A nanobody against a bacterial carbonic anhydrase

The site on this carbonic anhydrase, from the Terrabacteria group, posed a problem of mixed chemistry. Its helices and loops set aliphatic side chains beside exposed backbone and charges of both signs, so a binder had to cover nonpolar surface while accommodating the polar groups next to it.

The target sequence, possibly a single domain of the enzyme, was: MNTLEMLEKRNQEFAVHQFTAGLPPVGTLKTMIISCVDARVDPAHILGLEPGDAMVIRSIGGRVTPATLQTISMLLSIGANPGNMTLIVLHHTQCGITRMVGKPDTLADYFQIDTAELATKAILDPRAAVAVDVAVLKTNPLTSEWDISGLVYDVNTGLVETVVAPDSL

The starting binder, a nanobody of 119 residues, was: EVQLVESGGGLVQPGGSLTLSCAASGFTVSEHENAWYRQAPGKKRELVAGIGREGIIGYMDSVKGRFTISRDNAKNSVYLQMNSLRAEDTAVYYCATALLERGVVRYVWGQGTLVTVSS

Co-folded model of the target and the binder:
Amino acid sequence: MNTLEMLEKRNQEFAVHQFTAGLPPVGTLKTMIISCVDARVDPAHILGLEPGDAMVIRSIGGRVTPATLQTISMLLSIGANPGNMTLIVLHHTQCGITRMVGKPDTLADYFQIDTAELATKAILDPRAAVAVDVAVLKTNPLTSEWDISGLVYDVNTGLVETVVAPDSL
Amino acid sequence: EVQLVESGGGLVQPGGSLTLSCAASGFTVSEHENAWYRQAPGKKRELVAGIGREGIIGYMDSVKGRFTISRDNAKNSVYLQMNSLRAEDTAVYYCATALLERGVVRYVWGQGTLVTVSS
């Protein structure tokens, strides 16, 4: 059985045992999670999300970049205007993006900045990276009114740490 | 008061070695991401080496195998050992820390130390 056939078989089990029709696209928690594509760090799994709980954006490094912001802008324009949302930046330890320190031009293209500005992006420490990315979201008009927080998942323990607490009240 | 002070720059011949030091005050270096940057005349500032809180180290490709970043927690200092120096390593070298306090990052920079590699 090849990979596609295996996944199709797993989907048939899902359709029988776990599927729920009528789930809202925005999600019942009114929550958006920004995270890495790393196979170890699927937010649905590590945070126990149920189907229909939250929107999840995954990209290499999981960083807040112009591409991330454009994705959010497009979601809002499609008619998903839910009012103020909860927005969580989820980084993780041992992220592969740390290997890009040796390739500054590629990394600068990823952030869409000048290489001189890489000093502002905190590449080697996921806790600092989360705080930098939350600050970007807090200053952007698309998201600044939302409840914004940041977590780091430790791939060696399975636990999350709150790095930036919600700005509630 | 939070401060970084670099030292150890100077004139050295090609193939020579230097150790740059970065003494920190007002915070603990091992709790933050530390990095060395350099800027040559007429060039953009570039990341040379960095060390994360958990000890993950990264180097730009052109210095791998020649430069070593390290920390000495007892002296609250960051170092850059530079071996096999080349003319293209001539630059002002800056120490920087991404200081994370209460969920907010503030960048702290030293004043820089000049390294000149010349025959």

Nothing was measured at the bench; all structures and effects on binding were a model's predictions. Residues were numbered sequentially along each chain, without an antibody numbering scheme. The starting nanobody met the target through all three CDR loops and several framework residues, and it served as the running best at the outset.

The first design put tyrosine in place of Gly58, a CDR2 residue that only grazed the target's Val101 and Leu124. It ranked far lower than the running best. No reliable bound arrangement emerged, so there were no new contacts to examine, but a large ring may not have fitted where there had been no side chain.

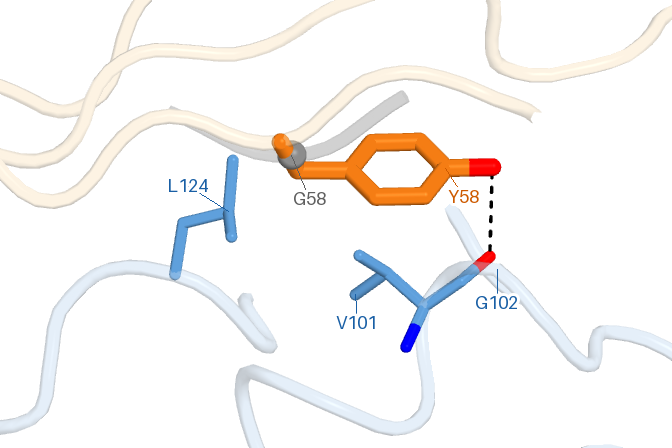
Tyrosine (new, orange) in place of Gly58 (old, gray), with the target's Val101, Gly102 and Leu124 in blue. Here and below, any dashes link polar atoms that lie close in one sampled model; the discussion ignores those that don't recur across predictions.

Next came proline in place of Val105 in CDR3, where valine rested against the target's helical residues Ala128 and Val132. Predicted binding was greatly reduced, and the nanobody could not be placed with confidence. Proline restricts the backbone and removes its amide hydrogen, which may have distorted the loop.

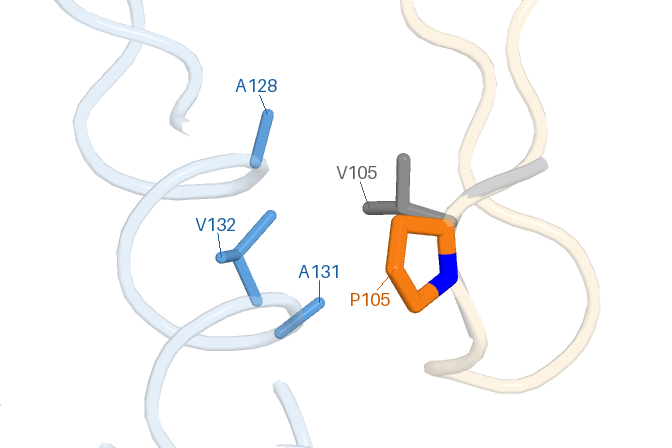
Proline in place of Val105, with the target's Ala128, Ala131 and Val132.

Glutamine was tried in place of Arg53 in CDR2. The arginine lay against the target's Arg127, bringing positive charges together. Predicted binding was essentially unchanged, and the substitution was not kept. Gln53 hydrogen-bonded to Arg127, but the binder's Glu33 and Tyr107 lost hydrogen bonds to the target backbone at Ile123 and Lys121, respectively. Those losses may have offset the relief from repulsion.

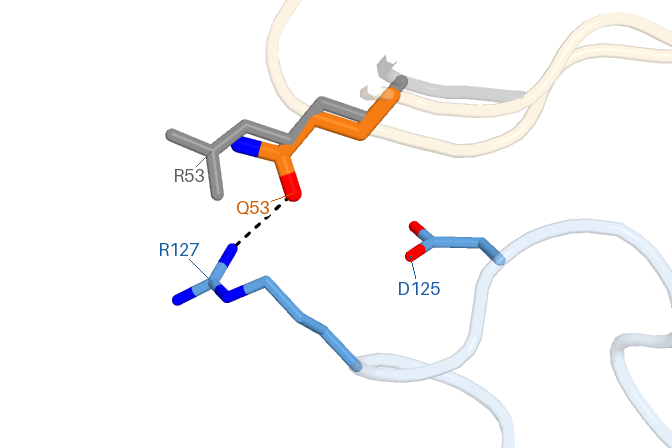
Glutamine in place of Arg53, with the target's Asp125 and Arg127.

One position earlier in CDR2, arginine went in place of Gly52, which had only brushed the target's Leu124. This design ranked much lower and gave no dependable complex. A long, charged side chain probably found too little room between the loop and the target.

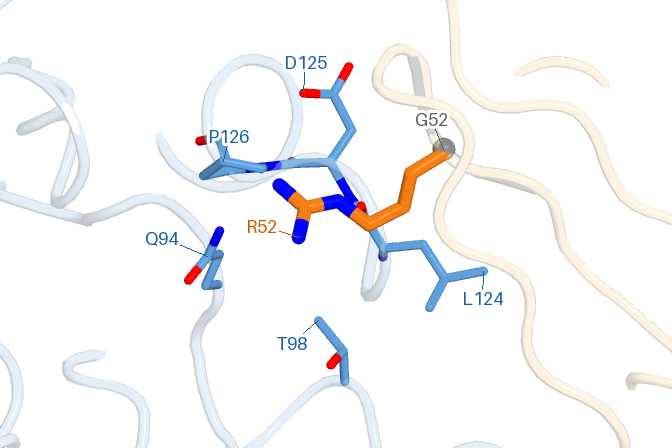
Arginine in place of Gly52, laid onto the earlier design's pose, with the target's Gln94, Thr98, Leu124, Asp125 and Pro126.

In CDR3, tryptophan was put in place of Leu100, whose side chain leaned on the target's Arg127. Predicted binding was sharply reduced, and the binding geometry became uncertain. An indole can stack well on arginine, but here the rigid ring system may have been too large for the space that leucine filled.

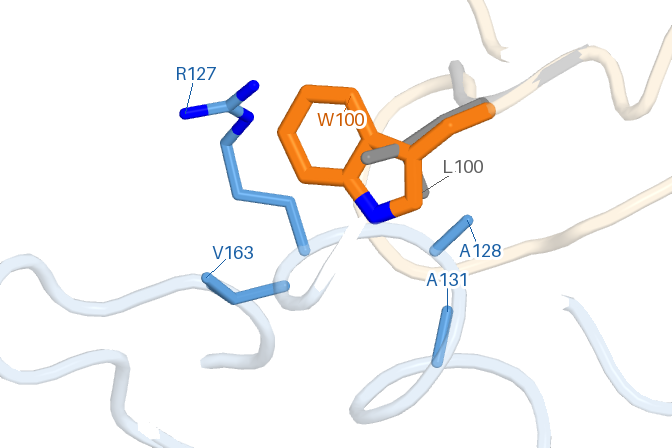
Tryptophan in place of Leu100, with the target's Arg127, Ala128, Ala131 and Val163.

Another design had isoleucine in place of Gly58, at the fringe of the target's Val101 and Leu124. It ranked lower than the running best, with no trustworthy placement on the target. Both a branched aliphatic residue and an aromatic one had now lost to glycine, suggesting a need for its small size or backbone freedom.

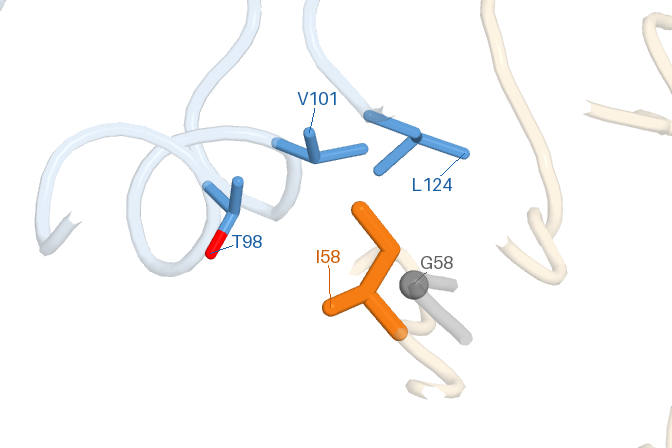
Isoleucine in place of Gly58, with the target's Thr98, Val101 and Leu124.

Histidine was then put in place of Arg53, the CDR2 residue pressed against the target's like-charged Arg127. Predicted binding improved, and this design became the running best. His53 lay against both Asp125 and Arg127 of the target, and the binder's Ile56 gained contact with the target's Gln94. A compact, mostly neutral ring plausibly suited a spot bordered by opposite charges. Removing the positive charge was unlikely to be the whole reason, since glutamine had also done that.

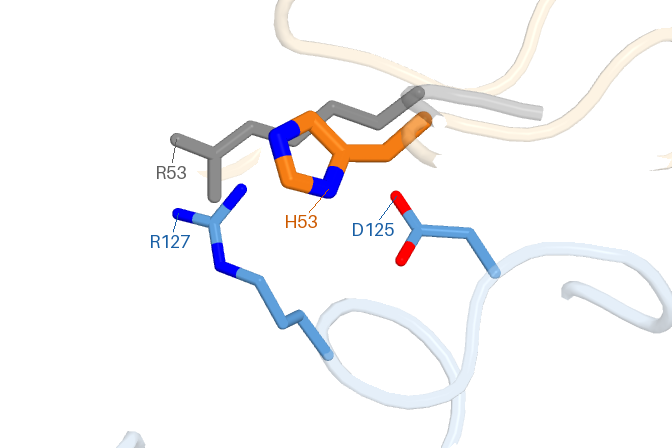
Histidine in place of Arg53, with the target's Asp125 and Arg127.

With His53 carried forward, leucine went in place of Glu33 in CDR1. The glutamate had contacted the target's Ala122, Leu124 and Asp125 and hydrogen-bonded to the backbone of Ile123, Leu124 and Asp125. The design ranked higher and took over as the running best. Leu33 kept the packing without those hydrogen bonds. The contact between the binder's Ile56 and the target's Gln94 also disappeared, as did hydrogen bonds from the binder's Tyr59 and Tyr107 to the target backbone at Gly102 and Lys121. These losses did not explain the gain, but stripping water from a carboxylate may have cost more than its bonds returned, a penalty leucine would avoid.

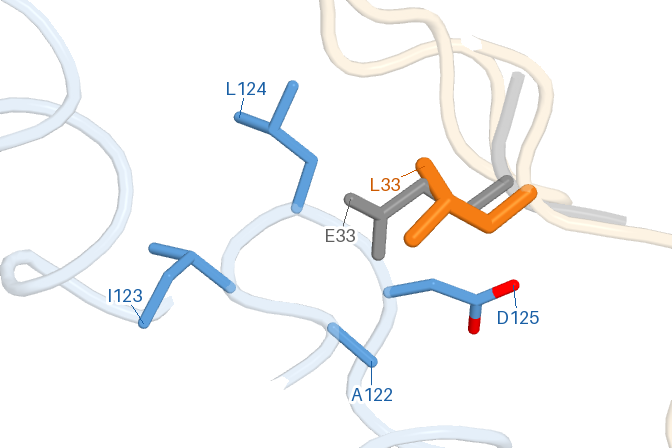
Leucine in place of Glu33, with the target's Ala122, Ile123, Leu124 and Asp125.

On the background of Leu33 and His53, phenylalanine was tried in place of Tyr107 in CDR3. The tyrosine had covered the target's Ala119 and Thr120 and hydrogen-bonded to the Ala119 backbone. Predicted binding was improved, and the substitution joined the running best. Phe107 retained only the contact with Thr120, so the contacts alone gave no explanation. Possibly the ring settled more easily against this helix without a hydroxyl to satisfy.

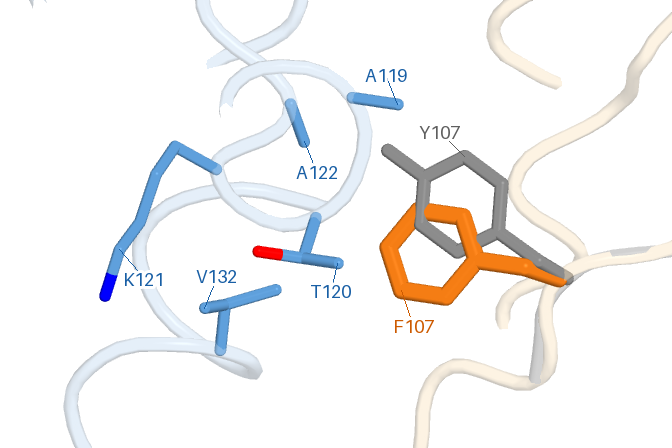
Phenylalanine in place of Tyr107, with the target's Ala119, Thr120, Lys121, Ala122 and Val132.

The following design carried serine in place of Glu54 in CDR2. In the running best, this glutamate lay along the target's Thr93 and Pro126 and hydrogen-bonded to the backbone of Gln94. The design ranked lower. Ser54 made no lasting contact with the target, most likely because it was too short to reach.

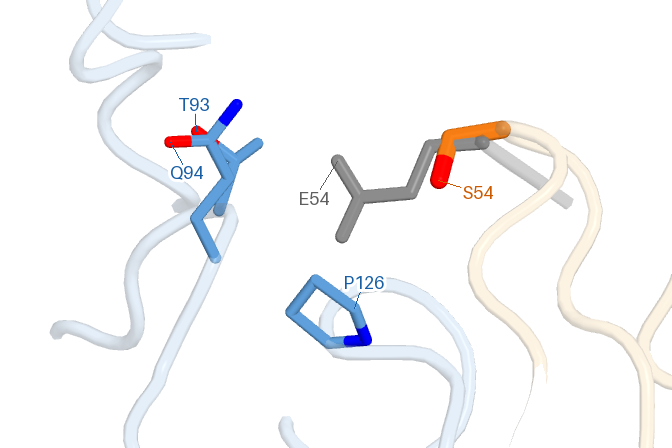
Serine in place of Glu54, with the target's Thr93, Gln94 and Pro126.

Arginine was then returned in place of His53, which by now rested on the target's Arg127 and used its own backbone to hydrogen-bond to Asp125. Predicted binding was reduced. Arg53 still touched Arg127, but the hydrogen bond was gone and like charges were neighbours again. The preference for histidine had thus survived the substitutions in the other loops, probably in part because it avoided this repulsion.

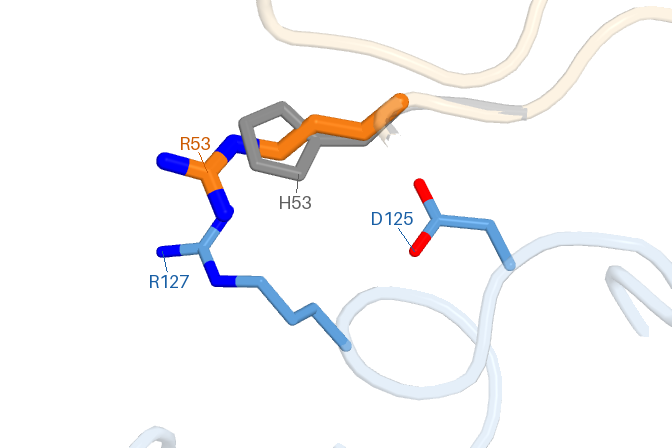
Arginine in place of His53, with the target's Asp125 and Arg127.

Threonine went in place of Glu54, the binder's link to the target's Thr93, Pro126 and Gln94 backbone. The result ranked far below the running best. Thr54 held no stable contact, although the binder's His53 gained packing and a hydrogen bond with the target's Asp125. Insufficient reach could account for both serine and threonine, but the contacts did not show why threonine cost more.

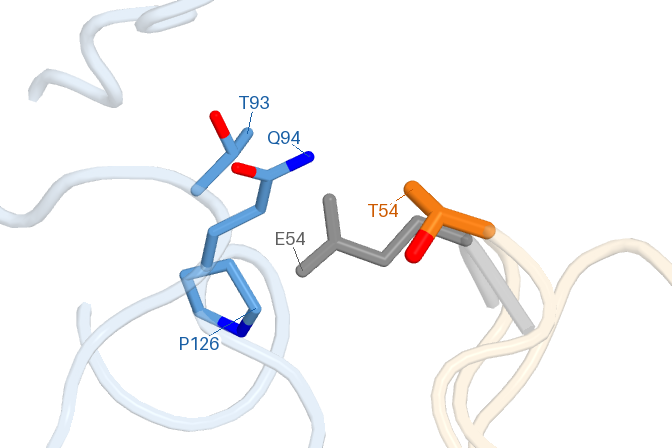
Threonine in place of Glu54, with the target's Thr93, Gln94 and Pro126.

Leucine in place of Val105 lengthened the CDR3 side chain that sat on the target's Ala128 and Val132. This reduced predicted binding. Leu105 touched Ala128 but no longer Val132. Together with the proline result, that suggested that valine's short, beta-branched shape suited both the loop and the opposing helix, and that nonpolar character alone was not enough.

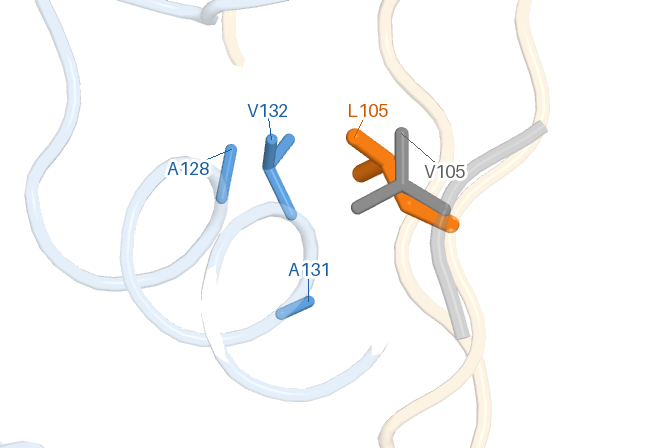
Leucine in place of Val105, with the target's Ala128, Ala131 and Val132.

In CDR2, isoleucine was put in place of Tyr59, which made only glancing contact with the target's Val101 and Gly102. The design ranked lower. Ile59 skimmed the same residues, leaving the drop unexplained by the interface. The tyrosine may have helped to support the nanobody's own structure.

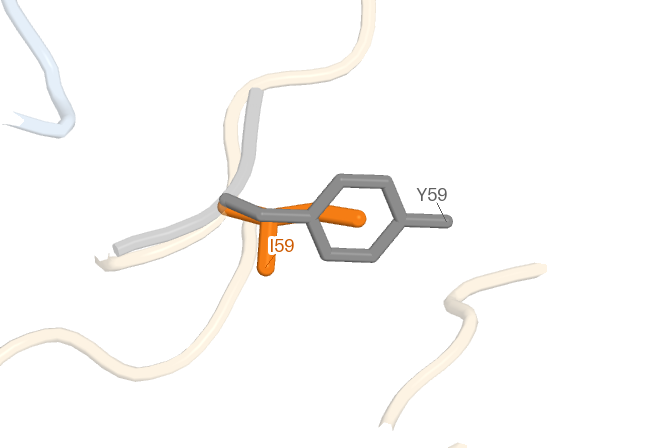
Isoleucine in place of Tyr59, with no target residue near enough to be drawn.

Phenylalanine was tried in place of His53, whose ring met the target's Arg127 while its backbone bonded to Asp125. Predicted binding was reduced relative to the running best. Phe53 stayed against Arg127 but lost the hydrogen bond. An aromatic ring was evidently insufficient, and histidine's smaller size or polarity may have let the loop sit closer to the aspartate.

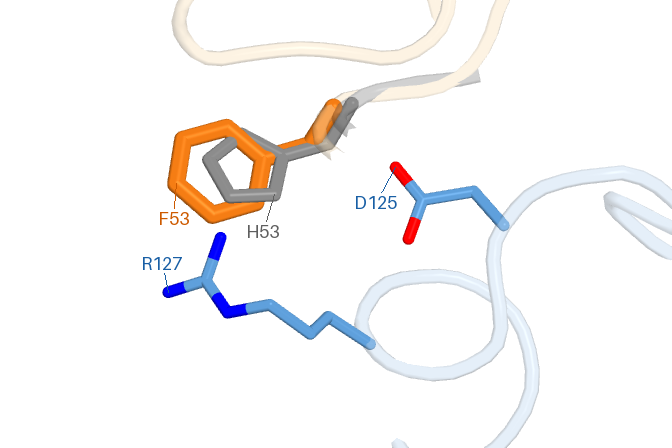
Phenylalanine in place of His53, with the target's Asp125 and Arg127.

Aspartate in place of His53 brought a negative charge to the position that contacted the target's Asp125 and Arg127. This design ranked below the running best. Asp53 formed a salt bridge with Arg127, but it also sat near the negative Asp125. With both charges on the target at this spot, a binder charge of either sign seemed to meet some repulsion.

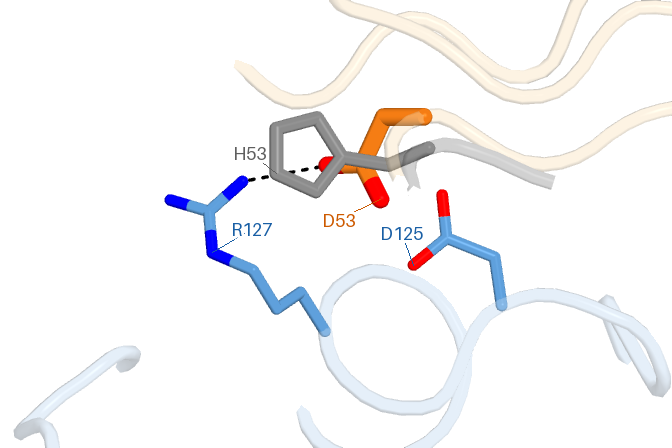
Aspartate in place of His53, with the target's Asp125 and Arg127.

Glutamate was put back in place of Leu33, which nestled against the target's Ala122, Leu124 and Asp125. The reversal reduced predicted binding. Glu33 kept that packing and recovered its hydrogen bonds to the backbone of Ile123, Leu124 and Asp125. At the target's Gln94, the binder's Ile56 regained contact while Glu54 lost its hydrogen bond. That loss may have contributed, but leucine had now outranked glutamate in two backgrounds, consistent with a cost for burying the charge.

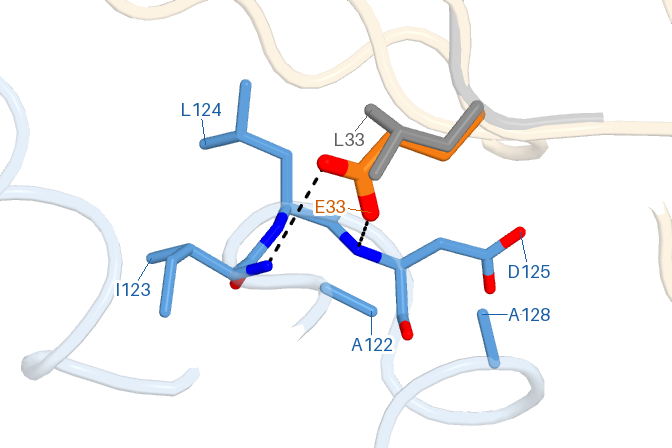
Glutamate in place of Leu33, with the target's Ala122, Ile123, Leu124, Asp125 and Ala128.

Tyrosine went in place of Gly50, a CDR2 residue in faint contact with the target's Leu124. The design ranked far lower, and no convincing complex was predicted. As at the other glycines tested near Leu124, added bulk probably prevented a close approach.

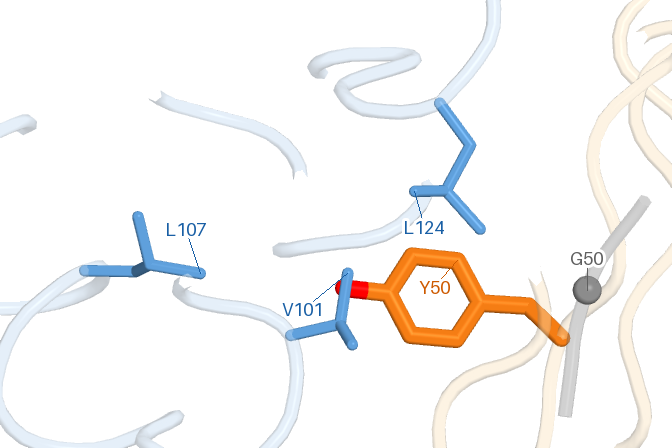
Tyrosine in place of Gly50, with the target's Val101, Leu107 and Leu124.

The best design overall carried leucine in place of Glu33, histidine in place of Arg53 and phenylalanine in place of Tyr107. It ranked far higher than the starting nanobody, and its interface was predicted with confidence.

Its sequence was: EVQLVESGGGLVQPGGSLTLSCAASGFTVSEHLNAWYRQAPGKKRELVAGIGHEGIIGYMDSVKGRFTISRDNAKNSVYLQMNSLRAEDTAVYYCATALLERGVVRFVWGQGTLVTVSS

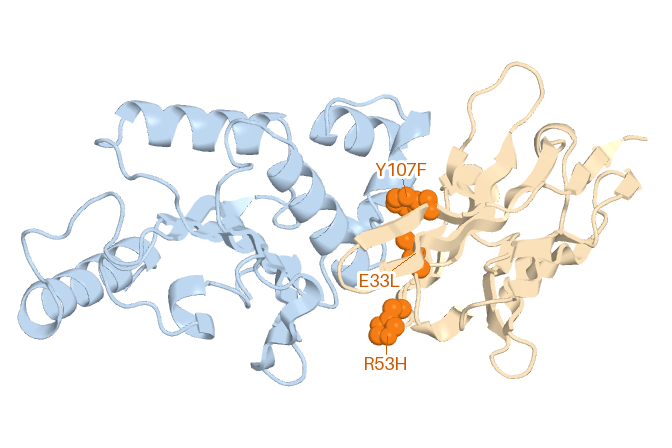
The whole final complex, with the target in pale blue, the binder in pale orange and the side chains that differed from the start as orange spheres.

Against this target, the predictions favored closely fitted nonpolar side chains in CDR1 and CDR3. The binder's Leu33 covered the target loop at Ala122, Leu124 and Asp125, Leu100 met Arg127 and Val163, Val105 spanned Ala128 and Val132, and Phe107 lay on Thr120. In CDR2, they favored a compact, polar, largely uncharged histidine at position 53, facing the target's Asp125 and Arg127, and a glutamate at 54 long enough to reach Thr93, Pro126 and the Gln94 backbone.

Other binder residues completed the modelled interface but were never varied, so their preferences remained unknown. Ile56 touched the target's Thr98, and from the framework Tyr37 and Trp109 met Ala119, Leu47 met Val101, Asp61 met Gly102, and Lys44 formed a salt bridge with Asp114.

The predictions weighed against bulk at the binder's Gly50, Gly52 and Gly58, a charge or phenylalanine at 53, short hydroxyl side chains at 54, isoleucine at 59, tryptophan at 100, and proline or leucine at 105. At positions 33 and 107, they favored plain nonpolar packing even over side chains that hydrogen-bonded to the target's backbone.